Interviewer: The target is a TerB family tellurite resistance protein from Alistipes indistinctus: MLKLFTKSTRNQNSEVDQFYSQFSEEQKAAIICNLFVMMAADGNLHGNEKNLLNSICDSFSMPLEDIAVTKLARKGAEYASTILNDMELSQKEWYIMLLYSMIYADGHADEEEIDLLIHLAEQIGVSQEQCAKIIEKSISIMNQFIK

The starting antibody Fv, numbered sequentially along each chain, is: VH: DVQLQESGPSLVKPSQTLSLTCSVTGDSVRKLAISWIRKFPGNRLEYMGYVDDEGDTDYNPSLKSRISITRDTSKNQYYLDLNSVTTEDTATYYCANDNGTYWGQGTLVTVSA VL: DIVLTQSPATLSVTPGNSVSLSCRASQSVDAFFHWYQQKSHESPRLLIKYAVELESGIPSRFRGRGRGTRFRLSINSVETEDFGMYFCQQSNAEVLTFGGGTKLEIK

The predicted pose of the binder on its target:
Amino acid sequence: MLKLFTKSTRNQNSEVDQFYSQFSEEQKAAIICNLFVMMAADGNLHGNEKNLLNSICDSFSMPLEDIAVTKLARKGAEYASTILNDMELSQKEWYIMLLYSMIYADGHADEEEIDLLIHLAEQIGVSQEQCAKIIEKSISIMNQFIK
Amino acid sequence: DVQLQESGPSLVKPSQTLSLTCSVTGDSVRKLAISWIRKFPGNRLEYMGYVDDEGDTDYNPSLKSRISITRDTSKNQYYLDLNSVTTEDTATYYCANDNGTYWGQGTLVTVSA
Amino acid sequence: DIVLTQSPATLSVTPGNSVSLSCRASQSVDAFFHWYQQKSHESPRLLIKYAVELESGIPSRFRGRGRGTRFRLSINSVETEDFGMYFCQQSNAEVLTFGGGTKLEIK
């Protein structure tokens, strides 16, 4: 799970590093902000969800307490999503997979978390049907890492 | 560790400008966003505004016609100017970083004839 | 502005007993919500960040819970050093706001 979304110190890959470098600082902050909103939706701020959030913060070199994140939090998650609407399709797919991984970090998903995921996807122009295809792709990729 | 300290006059006359300085010392190599908060008699806290790590400001709308927050990064100092004060501006003034980890000791400013 | 309403205004407790303080927001602030302690003649001190996360150096007898509009701060087995003012604060809007405070005093 975490290996899909973080740099691998063991398998340095210039394409992966280049992918992360393509996010603007404001986009990184918006991703962290909305990842936290997803994590907070079930009230669980520890365990696997916190580990995933921290790993993303480390990969972006941007802690949750970074001023860029706190500025977006003051404007709210809907404004943060307007920052992400301009992402490339591959970035949007990665972001949706990341949100889905947050839902399953503790092995459980409830209806409220799925509804929030669909809502956040729609805010960046990803329909529910497209979101479902991205989730199926995410599951397939994770199965490949297991083997 | 970061330390913040407010300085300025303790007494200001009505209609004058209240001017305070927040000095930052310690491990201050990283950029900071500094907020100004005041505490009125009776324990009411009011966020006044901030200046971020790029020098952009955001002010409480109730104060925006009278407030200016500026900085001098070469001196690690942050400034609050509040124009046209009245006795209702009597308060203890604090500077803090934006996530609330570091606060100055506070300085009481009395506005009186 | 998001209004934070703290209750009770004053809470009298004998050291060793446990207490709970409440804060209600006029609209959702998600988990962008924090608790501060302010003792006499001191600056505010951050206790709990993001509704539930204990700030470094804060004793584990302090616990935060809640999300959205309803938040609580619990102090298990109050110590004499805990007496003072407690403020809630939200950071989910451009205008940051504070609650009116709860005074924790010795009974």

Designer: All structures and effects on binding here are computed predictions, not measurements.

Interviewer: What does light-chain V52I do in round one?

Designer: It ranks far higher than the start and becomes the current lead. In CDR-L2, valine rests against target L45, while isoleucine, one carbon larger, also reaches target H46, which probably improves the fit. Elsewhere, light-chain Y50 and R67 gain contacts with target E65 and G43, and light-chain N92 hydrogen-bonds to the target A73 backbone. Heavy-chain D53 leaves target I67.

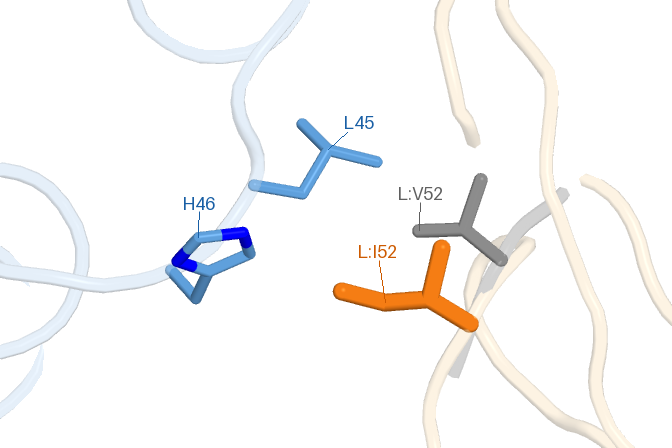
Light-chain V52I beside target L45 and H46, with the old side chain gray, the new one orange and target residues blue. These views use one predicted model apiece and draw its polar contacts as dashes; some don't hold up in repeat predictions, and the text doesn't count them.

Interviewer: And light-chain D30Y/F32W/E94D?

Designer: Computed binding goes up sharply, and all three join the current lead. In CDR-L1, tyrosine settles against target V37, which aspartate only grazes. Tryptophan keeps phenylalanine's contacts with target F36 and A73, gives up V37 and adds C33 and L64. In CDR-L3, aspartate retains the backbone pairing with target R74, adding another hydrogen bond there and a salt bridge to target K75. Heavy-chain D53 regains target I67, while heavy-chain D98 loses a salt bridge to target R74. Large aromatics plausibly suit the hydrophobic patch, but no single mutation can take the credit.

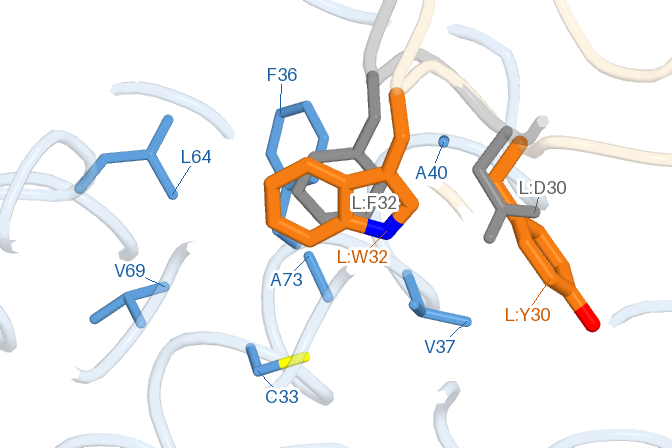
Light-chain F32W and D30Y with target C33, F36, V37, L64 and A73.

Interviewer: How does heavy-chain R30T fare?

Designer: It ranks about level, so the current lead stays. Neither arginine nor threonine at this CDR-H1 position holds a contact with the target. The salt bridge from heavy-chain D98 to target R74 returns without evident benefit.

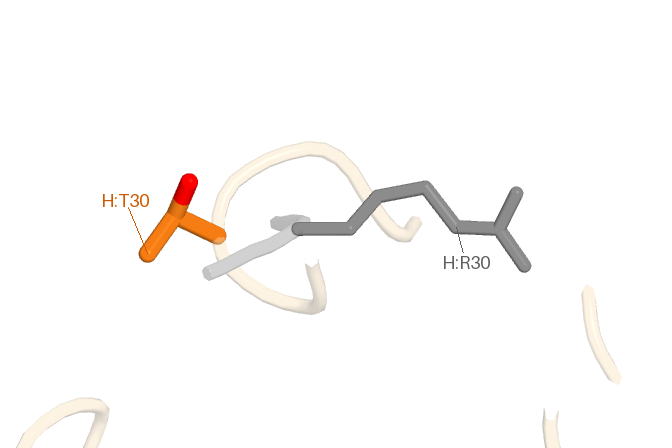
Heavy-chain R30T, with no target residue near enough to draw.

Interviewer: What about light-chain I52L?

Designer: It comes out behind in the prediction and is dropped. Leucine keeps target L45 but loses H46, although light-chain R67 picks up target A41. Leucine and isoleucine are the same size, so the placement of the branch seems to matter.

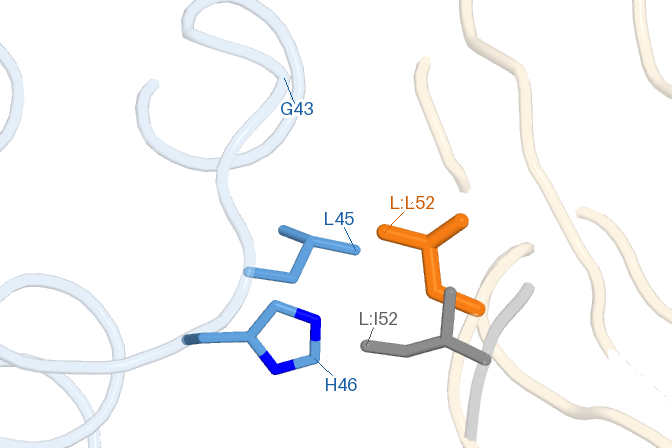
Light-chain I52L near target G43, L45 and H46.

Interviewer: What happens with heavy-chain E54I?

Designer: Computed binding is essentially unchanged, and glutamate stays. This CDR-H2 residue forms a salt bridge with target K71, whereas isoleucine finds no lasting partner. Nearby heavy-chain D52 also pairs with that lysine, which may make the loss affordable.

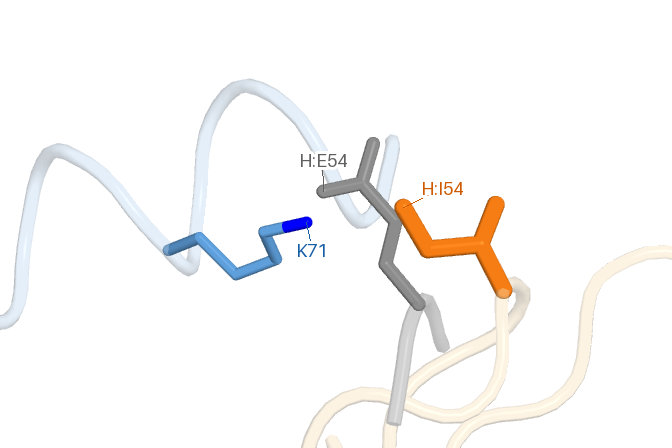
Heavy-chain E54I beside target K71.

Interviewer: And light-chain L96M?

Designer: It underperforms badly in silico and is discarded. Both side chains lie against target R74 from CDR-L3, but with methionine, that arginine loses a hydrogen bond from heavy-chain Y47 and one from light-chain D94. Branched leucine may position the arginine better than flexible methionine does.

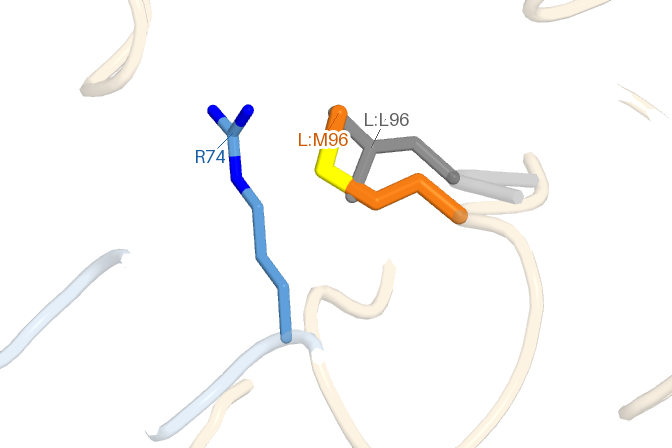
Light-chain L96M beside target R74.

Interviewer: Round seven combines heavy-chain N99S with light-chain Y30D/W32F/I52V. What follows?

Designer: It ranks far lower, and the current lead stands. No reliable binding pose emerges, so the new contacts cannot be described. Heavy-chain N99 only skims target E65 in the lead, while the light-chain reversions shrink side chains covering target V37, F36, L45 and their neighbors. Losing that coverage is a plausible cause, though the serine's effect cannot be separated.

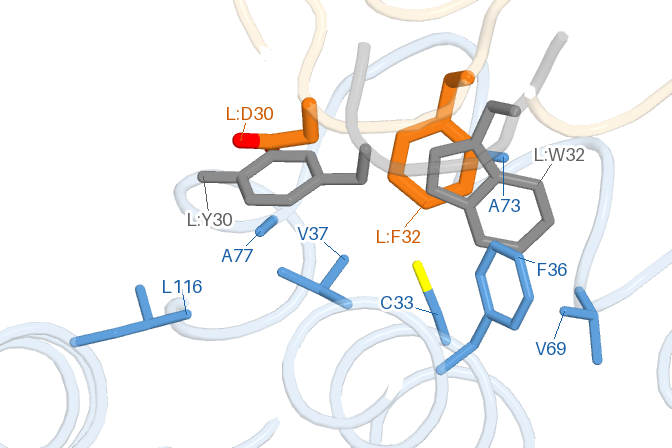
Light-chain W32F and Y30D with target C33, F36, V37 and A73.

Interviewer: What about heavy-chain S35N/D58F with light-chain S91I/A93S?

Designer: This comes out ahead in the prediction, and all four enter the current lead. At heavy-chain 35, the longer asparagine hydrogen-bonds to target R74, which serine hardly reaches. Heavy-chain 58 has no stable contact either way, and light-chain 91 remains at the fringe of target A73 and R74. Light-chain 93 and 94 each lose a hydrogen bond to target R74, and heavy-chain D98 loses one to target T70. The asparagine's bond is an attractive explanation, but this round does not isolate it.

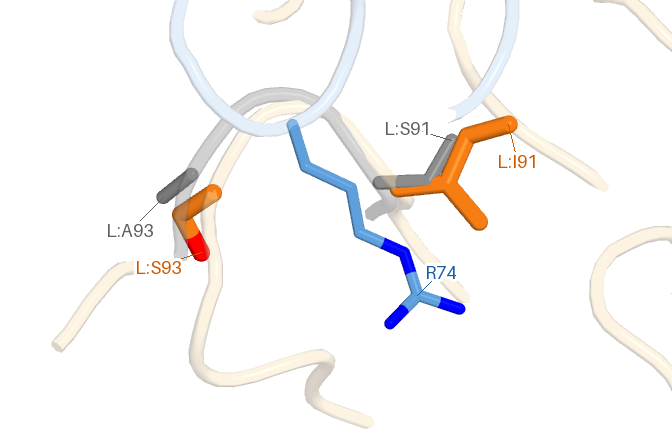
Light-chain A93S and S91I near target R74.

Interviewer: How do heavy-chain D53S/D98L and light-chain I91L/D94L do together?

Designer: They roughly tie with the current lead and are not kept. Heavy-chain L98 lies against target T70 and R74, where aspartate makes only glancing contact. However, heavy-chain 53 lets go of target I67 and K71, heavy-chain E54 also loses that lysine, and light-chain 94 loses target K75. Light-chain 91 stays marginal. New packing may offset the lost salt bridges.

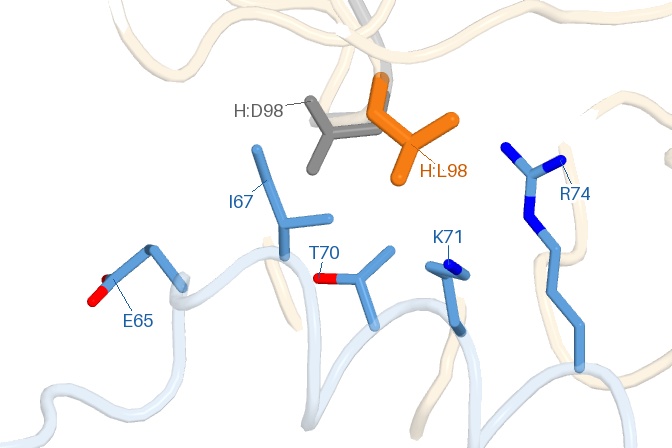
Heavy-chain D98L among target E65, I67, T70, K71 and R74.

Interviewer: And light-chain A51P?

Designer: Computed binding goes down, so alanine stays. Both residues merely brush target L45, and the contacts do not explain the drop. Proline restricts the backbone and might strain CDR-L2.

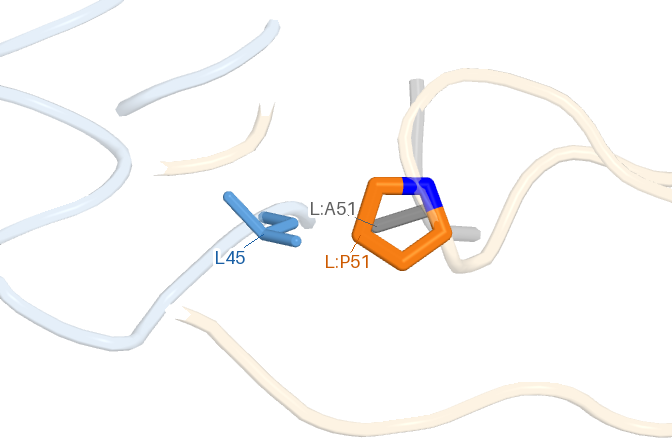
Light-chain A51P near target L45.

Interviewer: What comes of heavy-chain Y50E with light-chain I52L/D94Q?

Designer: The ranking hardly moves, leaving the current lead in place. Heavy-chain 50 trades aromatic packing against target R74 for a salt bridge. That arginine gains hydrogen bonds involving light-chain S93 and Q94 but loses the one from heavy-chain N35. Light-chain 94 gives up target K75, and light-chain 52 again loses target H46. Since I52L alone ranks lower, the changes around the arginine may compensate.

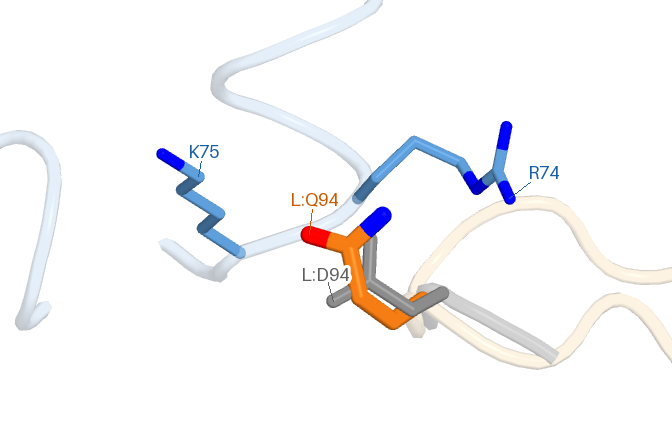
Light-chain D94Q beside target R74 and K75.

Interviewer: And heavy-chain L32P/N99R with light-chain A31G?

Designer: They perform about the same in silico, and none is adopted. Proline loses leucine's faint contact with target I67, while arginine lies against target E65 more fully than asparagine. Glycine lacks the methyl group that meets target F36 and L45, but light-chain Y30 and W32 gain target A41 and V37, respectively. These shifts may cancel.

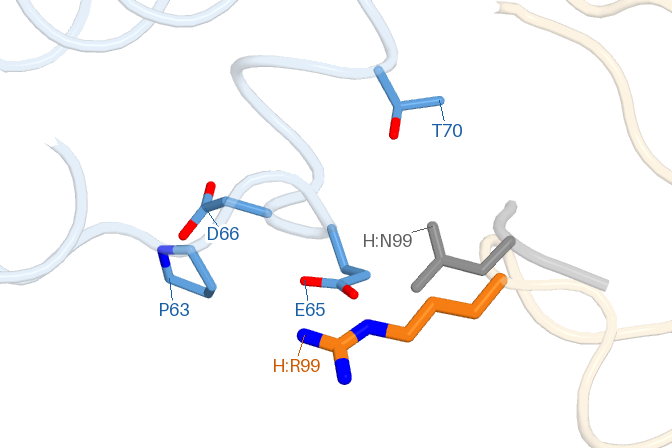
Heavy-chain N99R with target P63, E65, D66 and T70.

Interviewer: What does heavy-chain D98K do?

Designer: It ranks lower and is set aside. This CDR-H3 aspartate sits loosely near target E65, I67, T70 and R74, whereas lysine leans on I67. Target R74 loses its hydrogen bond from heavy-chain N35, despite gaining contacts with heavy-chain Y47 and light-chain D94. Leucine is tolerated here in combination, so adding positive charge near the arginine seems a likelier problem than removing the acid.

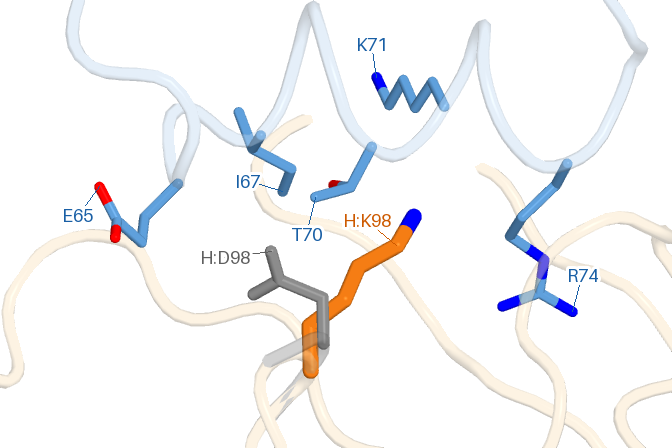
Heavy-chain D98K among target E65, I67, T70, K71 and R74.

Interviewer: How about heavy-chain K31R?

Designer: Computed binding holds steady, and the current lead is unchanged. Lysine only grazes target I67, while arginine forms a salt bridge with target D66. A charge pair at the interface's edge may gain little because water competes for both partners.

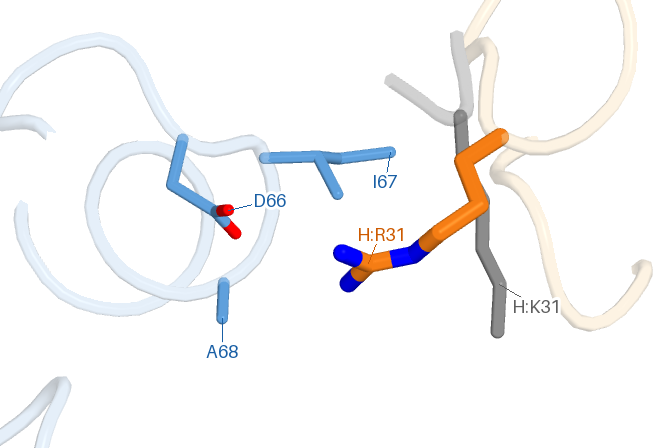
Heavy-chain K31R near target D66, I67 and A68.

Interviewer: And heavy-chain N99L?

Designer: It comes out even in the prediction, so asparagine remains. Leucine makes closer contact with target E65, but a hydrophobic group probably has little to gain beside a charged one.

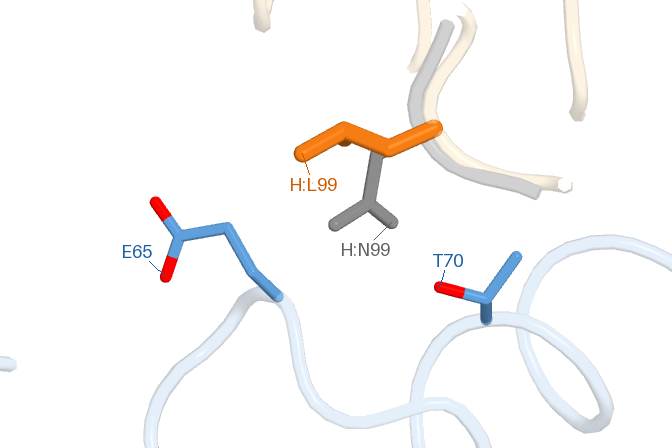
Heavy-chain N99L beside target E65 and T70.

Interviewer: What happens with light-chain Y30F/W32P/I91P/D94N?

Designer: Computed binding falls steeply, and the set is rejected. Light-chain P32 keeps target F36 and A73 but loses C33 and L64, and light-chain F30 moves from target V37 to A77 and L116. Light-chain N94 still touches target K75 but cannot form a salt bridge. Light-chain A31 and Y50 lose target F36 and E65, respectively. Target R74 gains contacts from light-chain P91 and heavy-chain D98, apparently too little to make up for thinner hydrophobic coverage and possible loop distortion by the prolines.

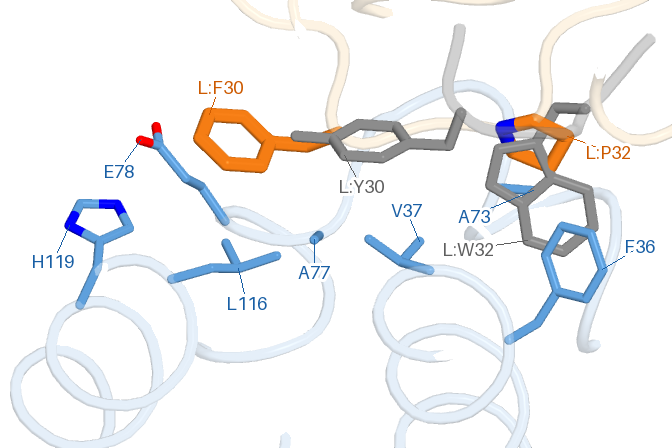
Light-chain W32P and Y30F with target F36, V37, A73, A77 and L116.

Interviewer: And light-chain W32V/I52Y/I91V/L96W?

Designer: It underperforms the current lead by a wide margin in silico and is not kept. The pose shifts. Light-chain V32 retains only target A73, and light-chain Y52 swaps target H46 for G43. Light-chain W96 loses target R74, as do heavy-chain N35 and Y47, and the arginine instead meets light-chain V91 and heavy-chain D52 and D98. The salt bridge from light-chain K49 to target E65 also breaks. Too little bulk at light-chain 32 and too much at 96 could both contribute.

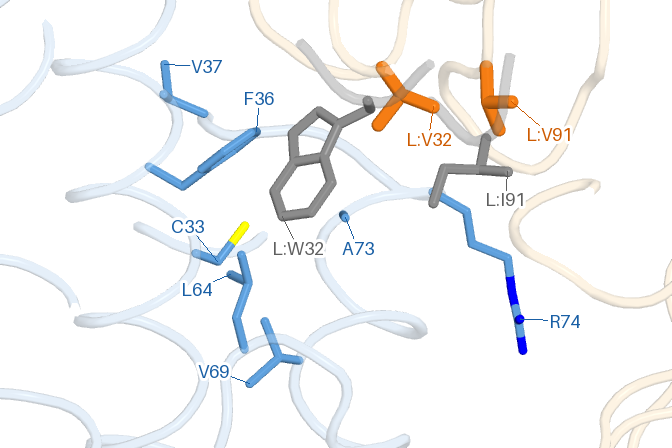
Light-chain W32V and I91V with target C33, F36, L64, A73 and R74.

Interviewer: Which design ranks highest overall?

Designer: The one from round eight, which ranks far above the start and has a confidently predicted interface. It carries heavy-chain S35N/D58F and light-chain D30Y/F32W/V52I/S91I/A93S/E94D: VH: DVQLQESGPSLVKPSQTLSLTCSVTGDSVRKLAINWIRKFPGNRLEYMGYVDDEGDTFYNPSLKSRISITRDTSKNQYYLDLNSVTTEDTATYYCANDNGTYWGQGTLVTVSA VL: DIVLTQSPATLSVTPGNSVSLSCRASQSVYAWFHWYQQKSHESPRLLIKYAIELESGIPSRFRGRGRGTRFRLSINSVETEDFGMYFCQQINSDVLTFGGGTKLEIK

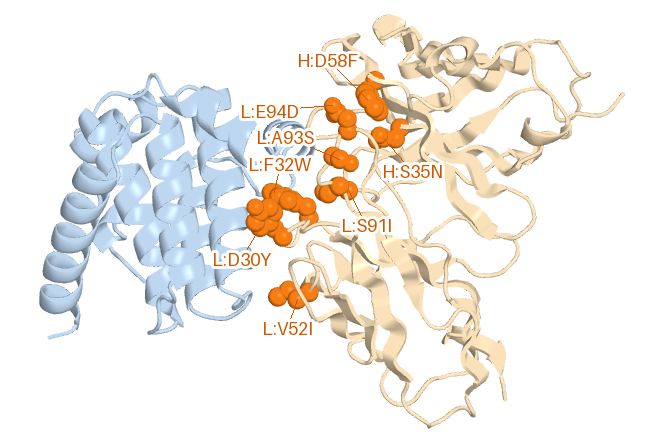
The whole final complex, with the target pale blue, the binder pale orange and side chains that differ from the start as orange spheres.

Interviewer: What does this target want from a binder?

Designer: The predictions favor broad coverage of its hydrophobic surface. Light-chain Y30 and W32, with A31 and Y50, cover the patch around target C33, F36, V37, L64 and A73. Isoleucine at light-chain 52, against target L45 and H46, is the one improvement traceable to a single mutation.

They also favor enclosing target R74, with hydrogen bonds from heavy-chain N35 and Y47 and the light-chain 94 backbone, and packing from heavy-chain Y50 and light-chain L96. Acids at heavy-chain 52 to 54 and light-chain 94 complement target K71 and K75, and light-chain K49 pairs with target E65, although several of the acids appear replaceable.

The predictions argue against shrinking light-chain W32, replacing light-chain L96 with methionine or tryptophan, and placing proline at light-chain 51 or lysine at heavy-chain 98. Extra contacts from heavy-chain 31 or 99 bring little, so the favored approach is a close fit over the hydrophobic patch and around target R74.